# Fitting a minibinder to ribosomal protein uS4

An arginine on a helix of the target, small ribosomal subunit protein uS4, stands out at this site: the starting binder surrounds it with acidic side chains. Nearby lies a hydrophobic surface bordered by lysines and further arginines.

The target sequence: MGDPKKPKKKYKGPRHPWQKQRLEEERELRQLYGYKNKKELWKMESILRRYRAQARRLIGARTKEAEKEKKQLLDSLYRLGFLEKDAKLDDVLSLTIKDIMERRLQTMLFRKKLANSIKHARQLITHGHVIVGEKVITSPSFLVPRAMENKIRVRKVGG

The starting design, a helical minibinder of 86 residues: DYGPFFDMFNLAMQLMMAADDDGDDDDDFDEILDEILEIAEEADDSGAAEALESIAEQLIEAAENQDFSSFMSILDEILDIYEKAQ

The predicted pose of the binder on its target:
Amino acid sequence: MGDPKKPKKKYKGPRHPWQKQRLEEERELRQLYGYKNKKELWKMESILRRYRAQARRLIGARTKEAEKEKKQLLDSLYRLGFLEKDAKLDDVLSLTIKDIMERRLQTMLFRKKLANSIKHARQLITHGHVIVGEKVITSPSFLVPRAMENKIRVRKVGG
Amino acid sequence: DYGPFFDMFNLAMQLMMAADDDGDDDDDFDEILDEILEIAEEADDSGAAEALESIAEQLIEAAENQDFSSFMSILDEILDIYEKAQ
Repeated sequence: MGDPKKPKKKYKGPRHPWQKQRLEEERELRQLYGYKNKKELWKMESILRRYRAQARRLIGARTKEAEKEKKQLLDSLYRLGFLEKDAKLDDVLSLTIKDIMERRLQTMLFRKKLANSIKHARQLITHGHVIVGEKVITSPSFLVPRAMENKIRVRKVGG
Repeated sequence: DYGPFFDMFNLAMQLMMAADDDGDDDDDFDEILDEILEIAEEADDSGAAEALESIAEQLIEAAENQDFSSFMSILDEILDIYEKAQ
């Protein structure tokens, strides 16, 4: 029986000292947007990190390939509704989780006044009363792109 | 019929959100891939079956390679198809 066991490898990098502030922000976001699953928040943070990484790589690049990638990134973010048409790479770096949360179907129902509250919006969606284009969508977390944002409607609540 | 394209768009977004995960999200990742394959298989009688199969193949390849730029291109392709139908 050799020496005492060494500690498990738990270092994937030091934890940020502001992790408590992050938990407070998560609580605020949950109250504002009515989501239930912390995984959903972390998935959206993951995609933000990827967009930001791509923007950082492209800042200052002047090749023809880099200009094409820059246009692709900005066009895609515009089409997803996260940025405006005249946005620049610096605007990608300024994106927040709230910008993504605003594109959730649950949020858009409330913002468009098709629901009386965030909770009401969630119930309408989960009970199958919300149609996007020609399809009933039952996921409150569905991210609505610009092409579909004016195609959201609520069918009659049963009689 | 653009219903399967709405489904593919939603699954592609979910896949993009899951692709950077080194934890429990691997199970979500596999579930999303299975749904993508089901949509492509169920579309064999529609006029859109070739496009849905191509999108499914591209999504699976992008997921295996963790290629974020490919995901963006695939989303743009789906939106192009939707916008042409307007």

All structures and binding effects here come from computation, not measurement. Each mutant is made from, and compared with, the best design so far, called the incumbent.

## The hydrophobic face and its rim

The binder's Phe68, on helix 4, rests against the target's Ile47, Arg50 and Tyr51. If F68W is made, would you expect a stronger or weaker binder?

Weaker, by prediction, and the mutation is dropped. The mutant cannot be placed reliably on the target, so its contacts are unknown. The larger indole may not fit a space that suits a phenyl ring.

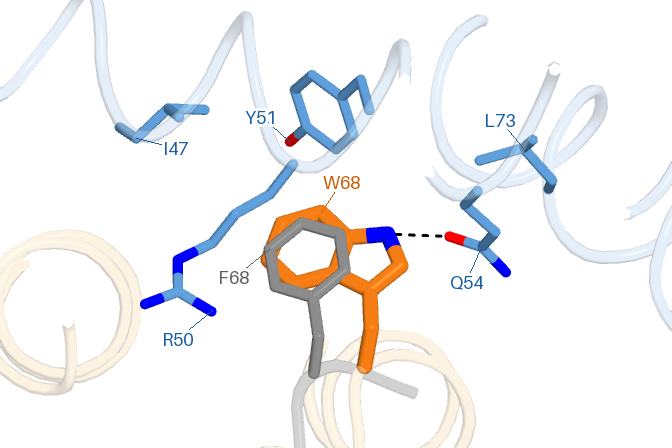
F68W, with the old side chain in gray, the new one in orange and target residues including Ile47, Arg50 and Tyr51 in blue. The close-ups each come from a single predicted structure, whose polar contacts are dashed; some don't hold up in repeat predictions, and the text doesn't count them.

The binder's Phe9, on helix 1, lies against target Leu80, Phe142 and Pro145. Its Asp76, on helix 4, hydrogen-bonds to target Ser76 and forms a salt bridge with that prominent arginine, Arg79. Should F9H with D76F be avoided?

Yes, predicted binding drops sharply, and the starting design stays. No dependable pose emerges. Putting a polar ring on a greasy patch and a greasy ring among polar partners could hurt at both places, though this pair cannot apportion the blame.

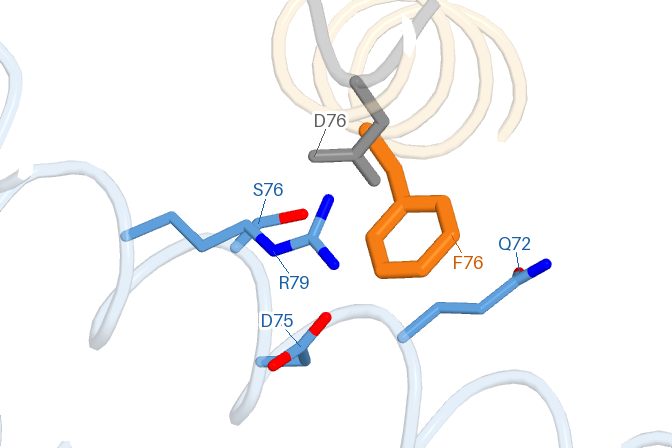
D76F beside target Gln72, Asp75, Ser76 and Arg79.

The binder's Tyr2, early in helix 1, has no consistent contact with the target. Is Y2L good or bad for binding?

Good, as computed, and this mutant becomes the incumbent. Leu2 makes no consistent contact either, and binder Asp25 loses its salt bridge to target Lys39. The contacts do not explain the gain.

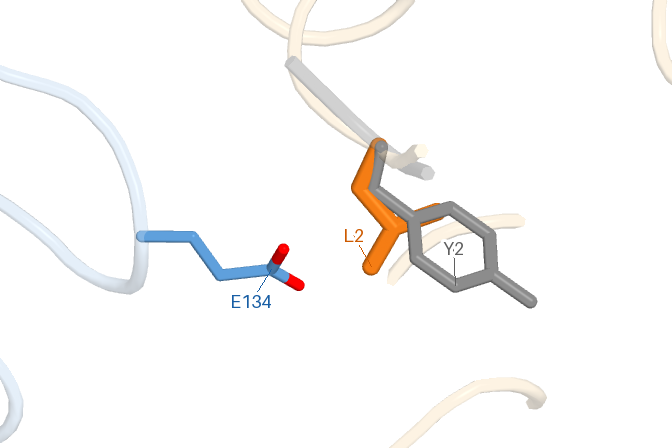
Y2L with target Glu134.

Does F9H alone, replacing the binder ring that sits on target Leu80, Phe142 and Pro145, make this a weaker binder?

Yes, it is modelled as weaker, so Phe9 stays. The mutant's placement is uncertain, but the smaller, more polar histidine probably covers this nonpolar patch poorly. The loss is milder than with the earlier pair, suggesting that D76F does harm of its own.

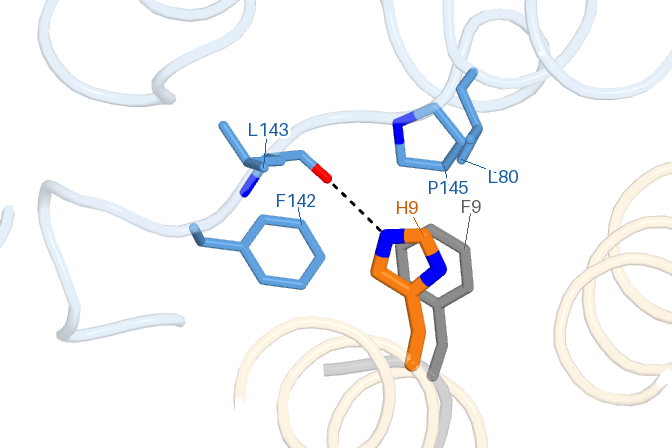
F9H among target Leu80, Phe142, Leu143 and Pro145.

## Helix 4 and the acidic loop

On binder helix 4, Phe68 meets target Ile47, Arg50 and Tyr51, while Tyr82 leans on target Met148. Is the mutant with F68S and Y82I predicted to bind more strongly?

No, it appears to bind more weakly, and neither mutation is kept. There is no trustworthy pose to inspect. Serine would give up most of the ring's packing surface, which, alongside the tryptophan result, suggests that phenylalanine is a good size here. Y82I may also contribute.

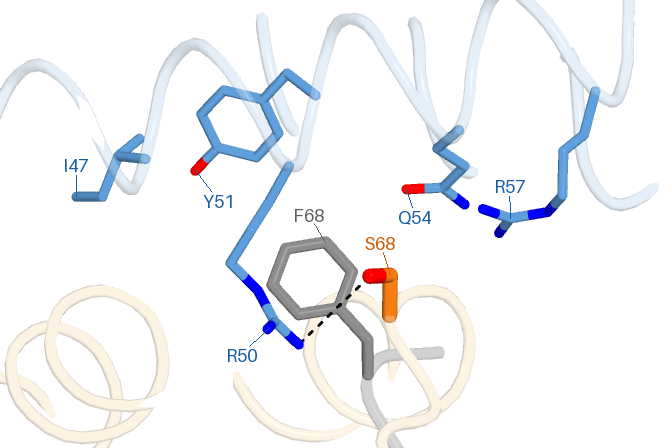
F68S near target Ile47, Arg50, Tyr51 and Gln54.

The binder's Asp24, in the acidic loop after helix 1, has no lasting target contact, whereas its Asp80, on helix 4, pairs with target Arg79. Does a mutant with D24Y and D80W bind more tightly than the incumbent?

No; computed binding is far weaker, and the pair is discarded. The complex cannot be modelled with confidence. Trading a charge partner of Arg79 for a bulky ring is the likelier cause, although the mutations are not separated.

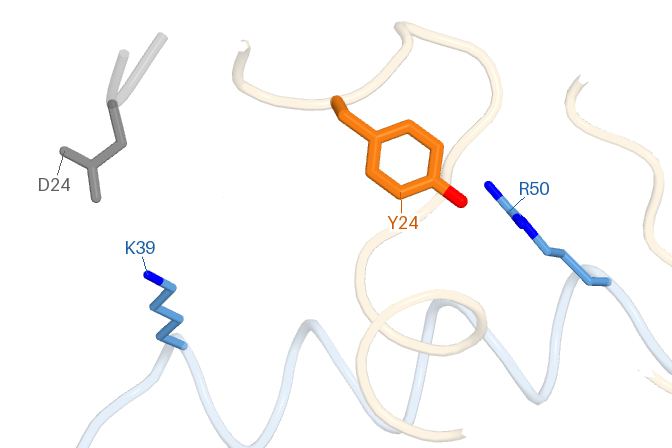
D24Y, with the mutant overlaid on the earlier design's pose and target Lys39 and Arg50 drawn.

The binder's Ser69, on helix 4, hydrogen-bonds to target Gln54. With S69T, would you call the result stronger or weaker?

Neither; the prediction is comparable to before, and the incumbent stands. Threonine keeps a hydroxyl and the bond to Gln54, and its extra methyl group seems to add little.

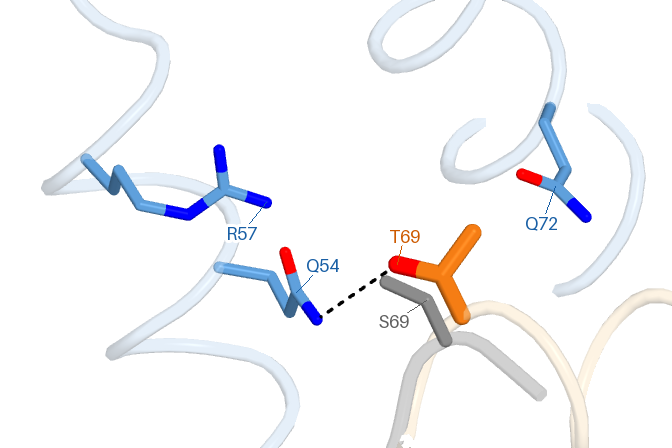
S69T beside target Gln54, Arg57 and Gln72.

D24E lengthens a binder loop residue that has no regular partner, and D80Y replaces a binder acid paired with target Arg79. Should this combination be avoided?

Yes, modelled binding falls steeply, so it is not carried forward. No reliable pose results. D24E preserves the charge, and both mutants with an aromatic residue at binder position 80 fare very badly, which points to the lost salt bridge or the added bulk there.

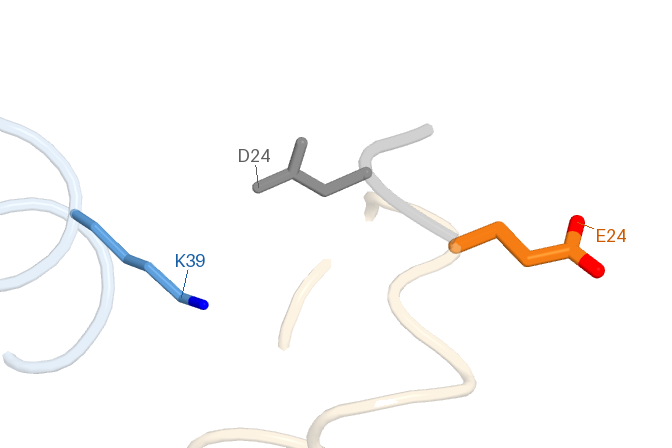
D24E, with the mutant superimposed on the earlier design's pose and target Lys39 drawn.

The binder's Met16, on helix 1, touches target Ile47 and has a backbone hydrogen bond with target Arg50. Its last residue, Gln86, hydrogen-bonds to target Lys151. Good or bad for binding: M16W with Q86Y?

Bad, according to the prediction, and both are dropped. Where this mutant sits is unclear. A rigid tryptophan may crowd a spot that flexible methionine accommodates, or tyrosine may forfeit the terminal hydrogen bond.

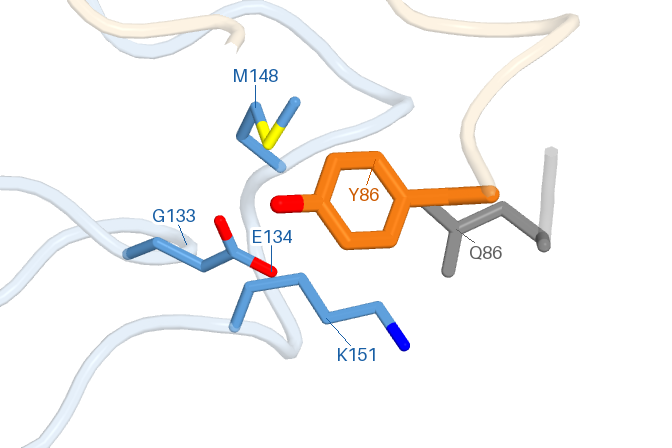
Q86Y near target Glu134, Met148 and Lys151.

The binder's Asp22 sits in the acidic loop without a steady partner on the target. Does D22G weaken binding?

No, predicted binding is about the same, and the incumbent remains. Gly22 also finds no partner, while binder Met17 gains a backbone hydrogen bond with target Ser46. This acid appears dispensable.

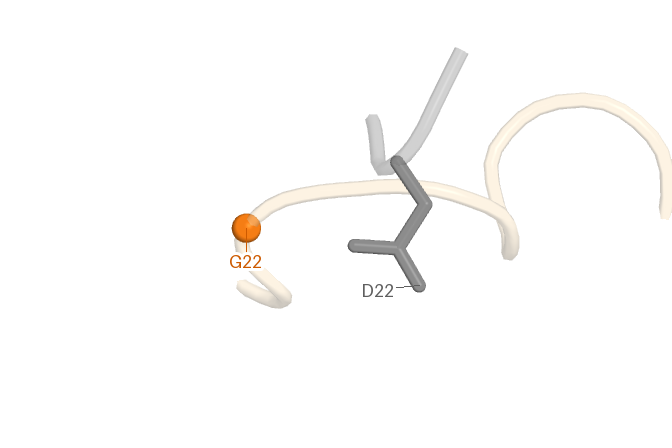
D22G, with the old binder overlaid on the new pose and no target residue near enough to draw.

## The interface edges and their polar neighbours

The binder's Phe6, on helix 1, contacts target Val132, Lys135, Ile137, Phe142 and Met148. Is the F6L mutant predicted to bind more strongly?

Yes, it appears to, and it becomes the incumbent. Leu6 retains the contacts with Val132, Ile137 and Phe142, and the binder shifts on the target. A smaller hydrophobic side chain may let the rest of the interface settle better, even though it touches less itself.

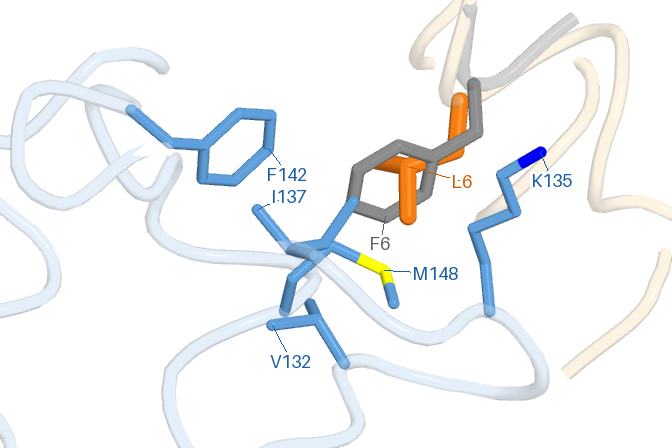
F6L among target Val132, Lys135, Ile137, Phe142 and Met148.

The binder's Asp22 now grazes target Lys9, and its Asp76 still engages target Ser76 and Arg79. Does a mutant with D22I and D76E bind more tightly than the incumbent?

No; it is expected to bind more weakly and is set aside. Ile22 has no lasting contact, and Glu76 only brushes target Gln72, Ser76 and Arg79. The charge survives but the hydrogen bond and salt bridge do not, suggesting that aspartate's shorter reach matters. A cost from D22I remains possible.

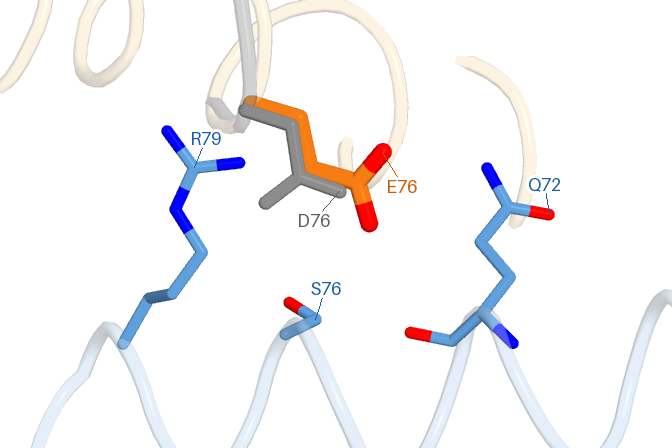
D76E beside target Gln72, Ser76 and Arg79.

In the binder, loop residue Asp25 skims target Lys5, and Asp28 on helix 2 pairs with target Lys39. On helix 4, Ser69 hydrogen-bonds to target Gln54 and, through backbone, Gln72, while Tyr82 rests on target Met148. Would you call the result of D25F, D28E, S69L and Y82L a stronger or weaker binder?

Stronger, as modelled, and all four pass into the incumbent. Phe25 lies against target Lys39, and Glu28 forms salt bridges with target Lys39 and Lys43. Leu69 gives up the hydrogen bonds for light contact with target Gln54, Arg57, Glu69 and Gln72, and Leu82 only just reaches Met148.

Elsewhere, binder Leu6 trades target Ile137 and Phe142 for Met148, and binder Asp76 adds a backbone hydrogen bond with target Arg79. Glutamate's longer reach and a ring against lysine's hydrocarbon stem are plausible benefits, but no single mutation can be credited.

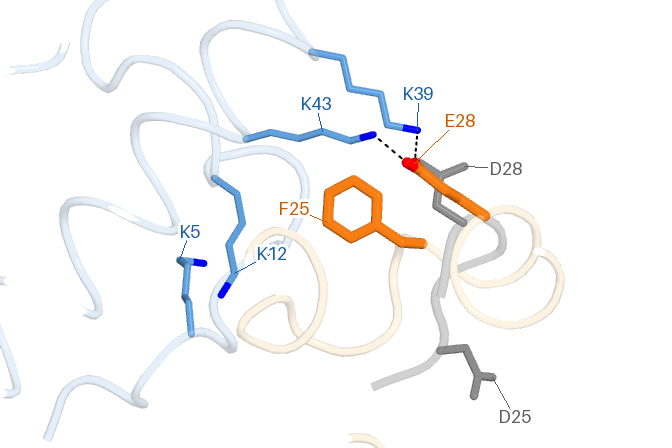
D28E and D25F with target Lys5, Lys12, Lys39 and Lys43.

The binder's Asp24 now lightly touches target Lys9, while its Ala49, on helix 3, has no regular target contact. Should D24E with A49G be avoided?

No, the pair boosts predicted binding and is carried forward. Glu24 still only grazes Lys9, Gly49 has no partner, and binder Met17 loses a backbone hydrogen bond with target Ser46, so the contacts leave the gain unexplained. That D24E is tolerated here strengthens the suspicion against D80Y in the earlier pair.

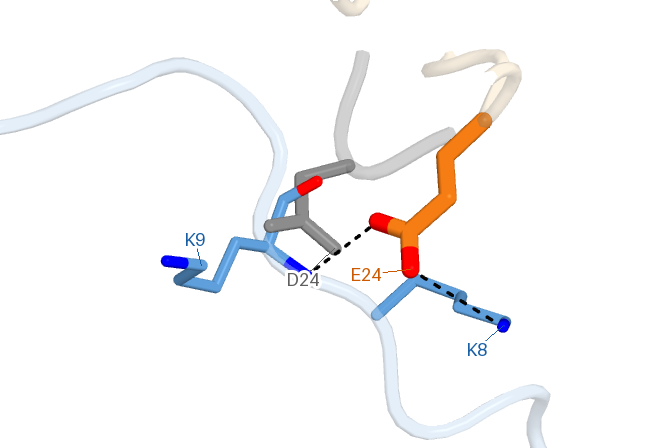
D24E near target Lys8 and Lys9, with the old binder overlaid on the new pose.

The binder's Gln14, on helix 1, hydrogen-bonds to target Lys43, and its Asp76 holds target Ser76 and Arg79. Are Q14E and D76N together good or bad for binding?

Bad, by computation, and neither is kept. Glu14 makes no steady contact, despite a charge that might attract Lys43. Asn76 retains only the backbone hydrogen bond with Arg79. Binder Leu69 gains packing against target Glu69, but binder Phe68, Met72 and Ser73 lose contact with target Ile47, Tyr51 and Gln72, respectively. Neutralizing Asp76 may loosen helix 4, though the lost Gln14 bond could matter too.

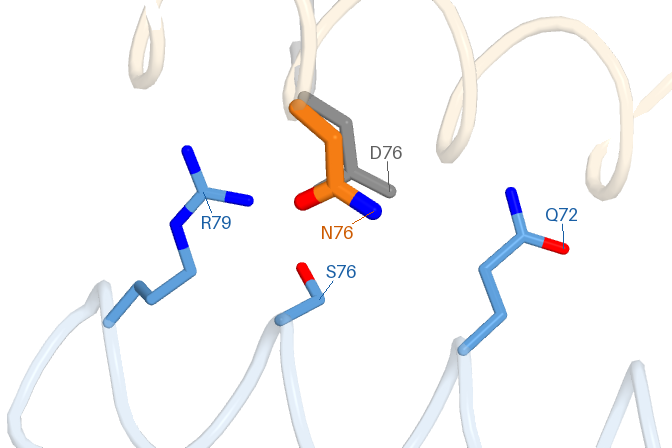
D76N with target Gln72, Ser76 and Arg79.

The binder's loop residue Ala19 brushes target Arg50. On its helix 4, Phe71 and Glu77 lack consistent target contacts, and Glu83 pairs with target Arg79. Is a mutant with A19V, F71L, E77Q and E83V predicted to bind more strongly?

No, it appears comparable, and the incumbent stays. Val19 makes a backbone hydrogen bond with Arg50, and Val83 only skims target Arg79 and Ala147. Binder Leu6, Met16 and Leu69 gain packing against target Phe142, Tyr51 and Gln54, respectively, while binder Met72 and Ser73 part from target Tyr51 and Gln72. Gains may offset losses, or the Glu83 salt bridge may simply contribute little.

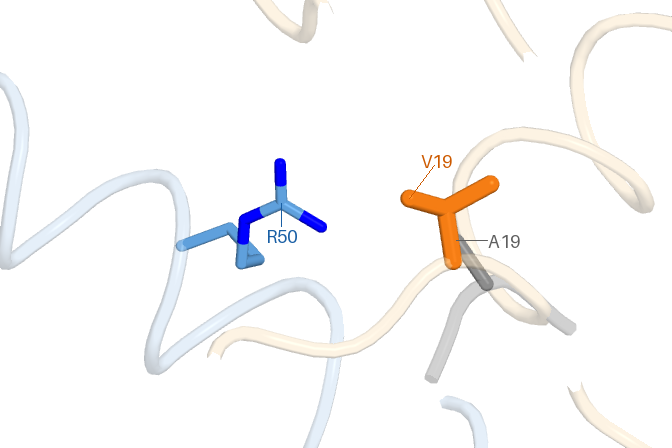
A19V beside target Arg50.

The binder's Asp21, in the acidic loop, makes glancing contact with target Lys12. Does D21G make this a weaker binder?

No, computed binding is essentially unchanged, and the mutation is not adopted. Gly21 just reaches target Lys10. Such faint contacts probably count for little either way.

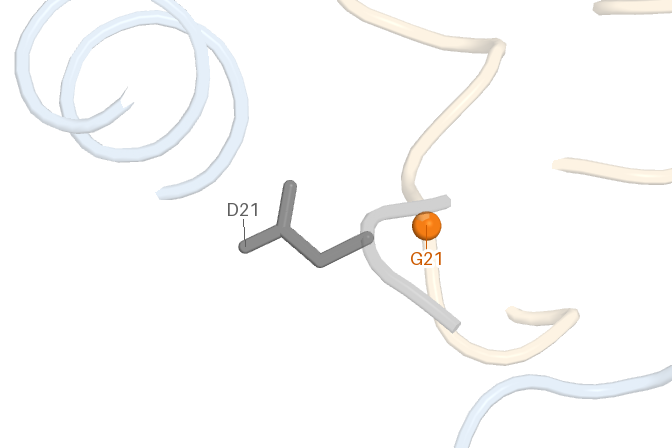
D21G, with the old binder superimposed on the new pose and no target residue within drawing distance.

## The whole interface

The best design overall carries Y2L, F6L, D24E, D25F, D28E, A49G, S69L and Y82L. It is predicted to bind far better than the starting design, and its interface is modelled with confidence.

Its sequence: DLGPFLDMFNLAMQLMMAADDDGEFDDEFDEILDEILEIAEEADDSGAGEALESIAEQLIEAAENQDFLSFMSILDEILDILEKAQ

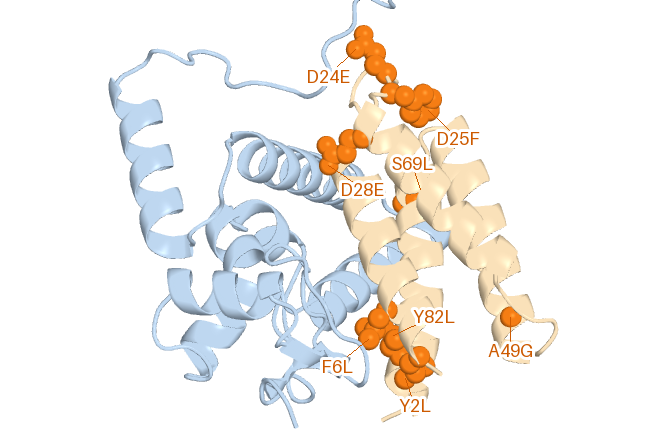
The final complex, with the target in pale blue, the binder in pale orange and side chains that differ from the start as orange spheres.

What does this target want from a binder?

The predictions favor a hydrophobic face built from helices 1 and 4. Binder Phe9 covers target Leu80, Phe142 and Pro145, and binder Phe68 fits against target Ile47, Arg50, Tyr51 and Gln54, supported by the binder's methionines at 13, 16, 17 and 72 and leucines at 75 and 79. At binder position 6, near target Val132, leucine is preferred to phenylalanine.

Around that face, they favor acids of suitable length. Binder Asp76 and Asp80 both meet target Arg79, and every mutant replacing either loses ground, though always with another mutation present. Binder Glu83 seems more negotiable. Binder Glu28, reaching target Lys39 and Lys43, belongs to a favorable combination, while loop positions 21 and 22 each accept glycine. Some gains, such as that from Y2L, arise without any steady contact.

The predictions argue against histidine at binder position 9, a much larger or smaller side chain at 68, aromatic rings at 76 or 80, and even conservative substitutes for Asp76.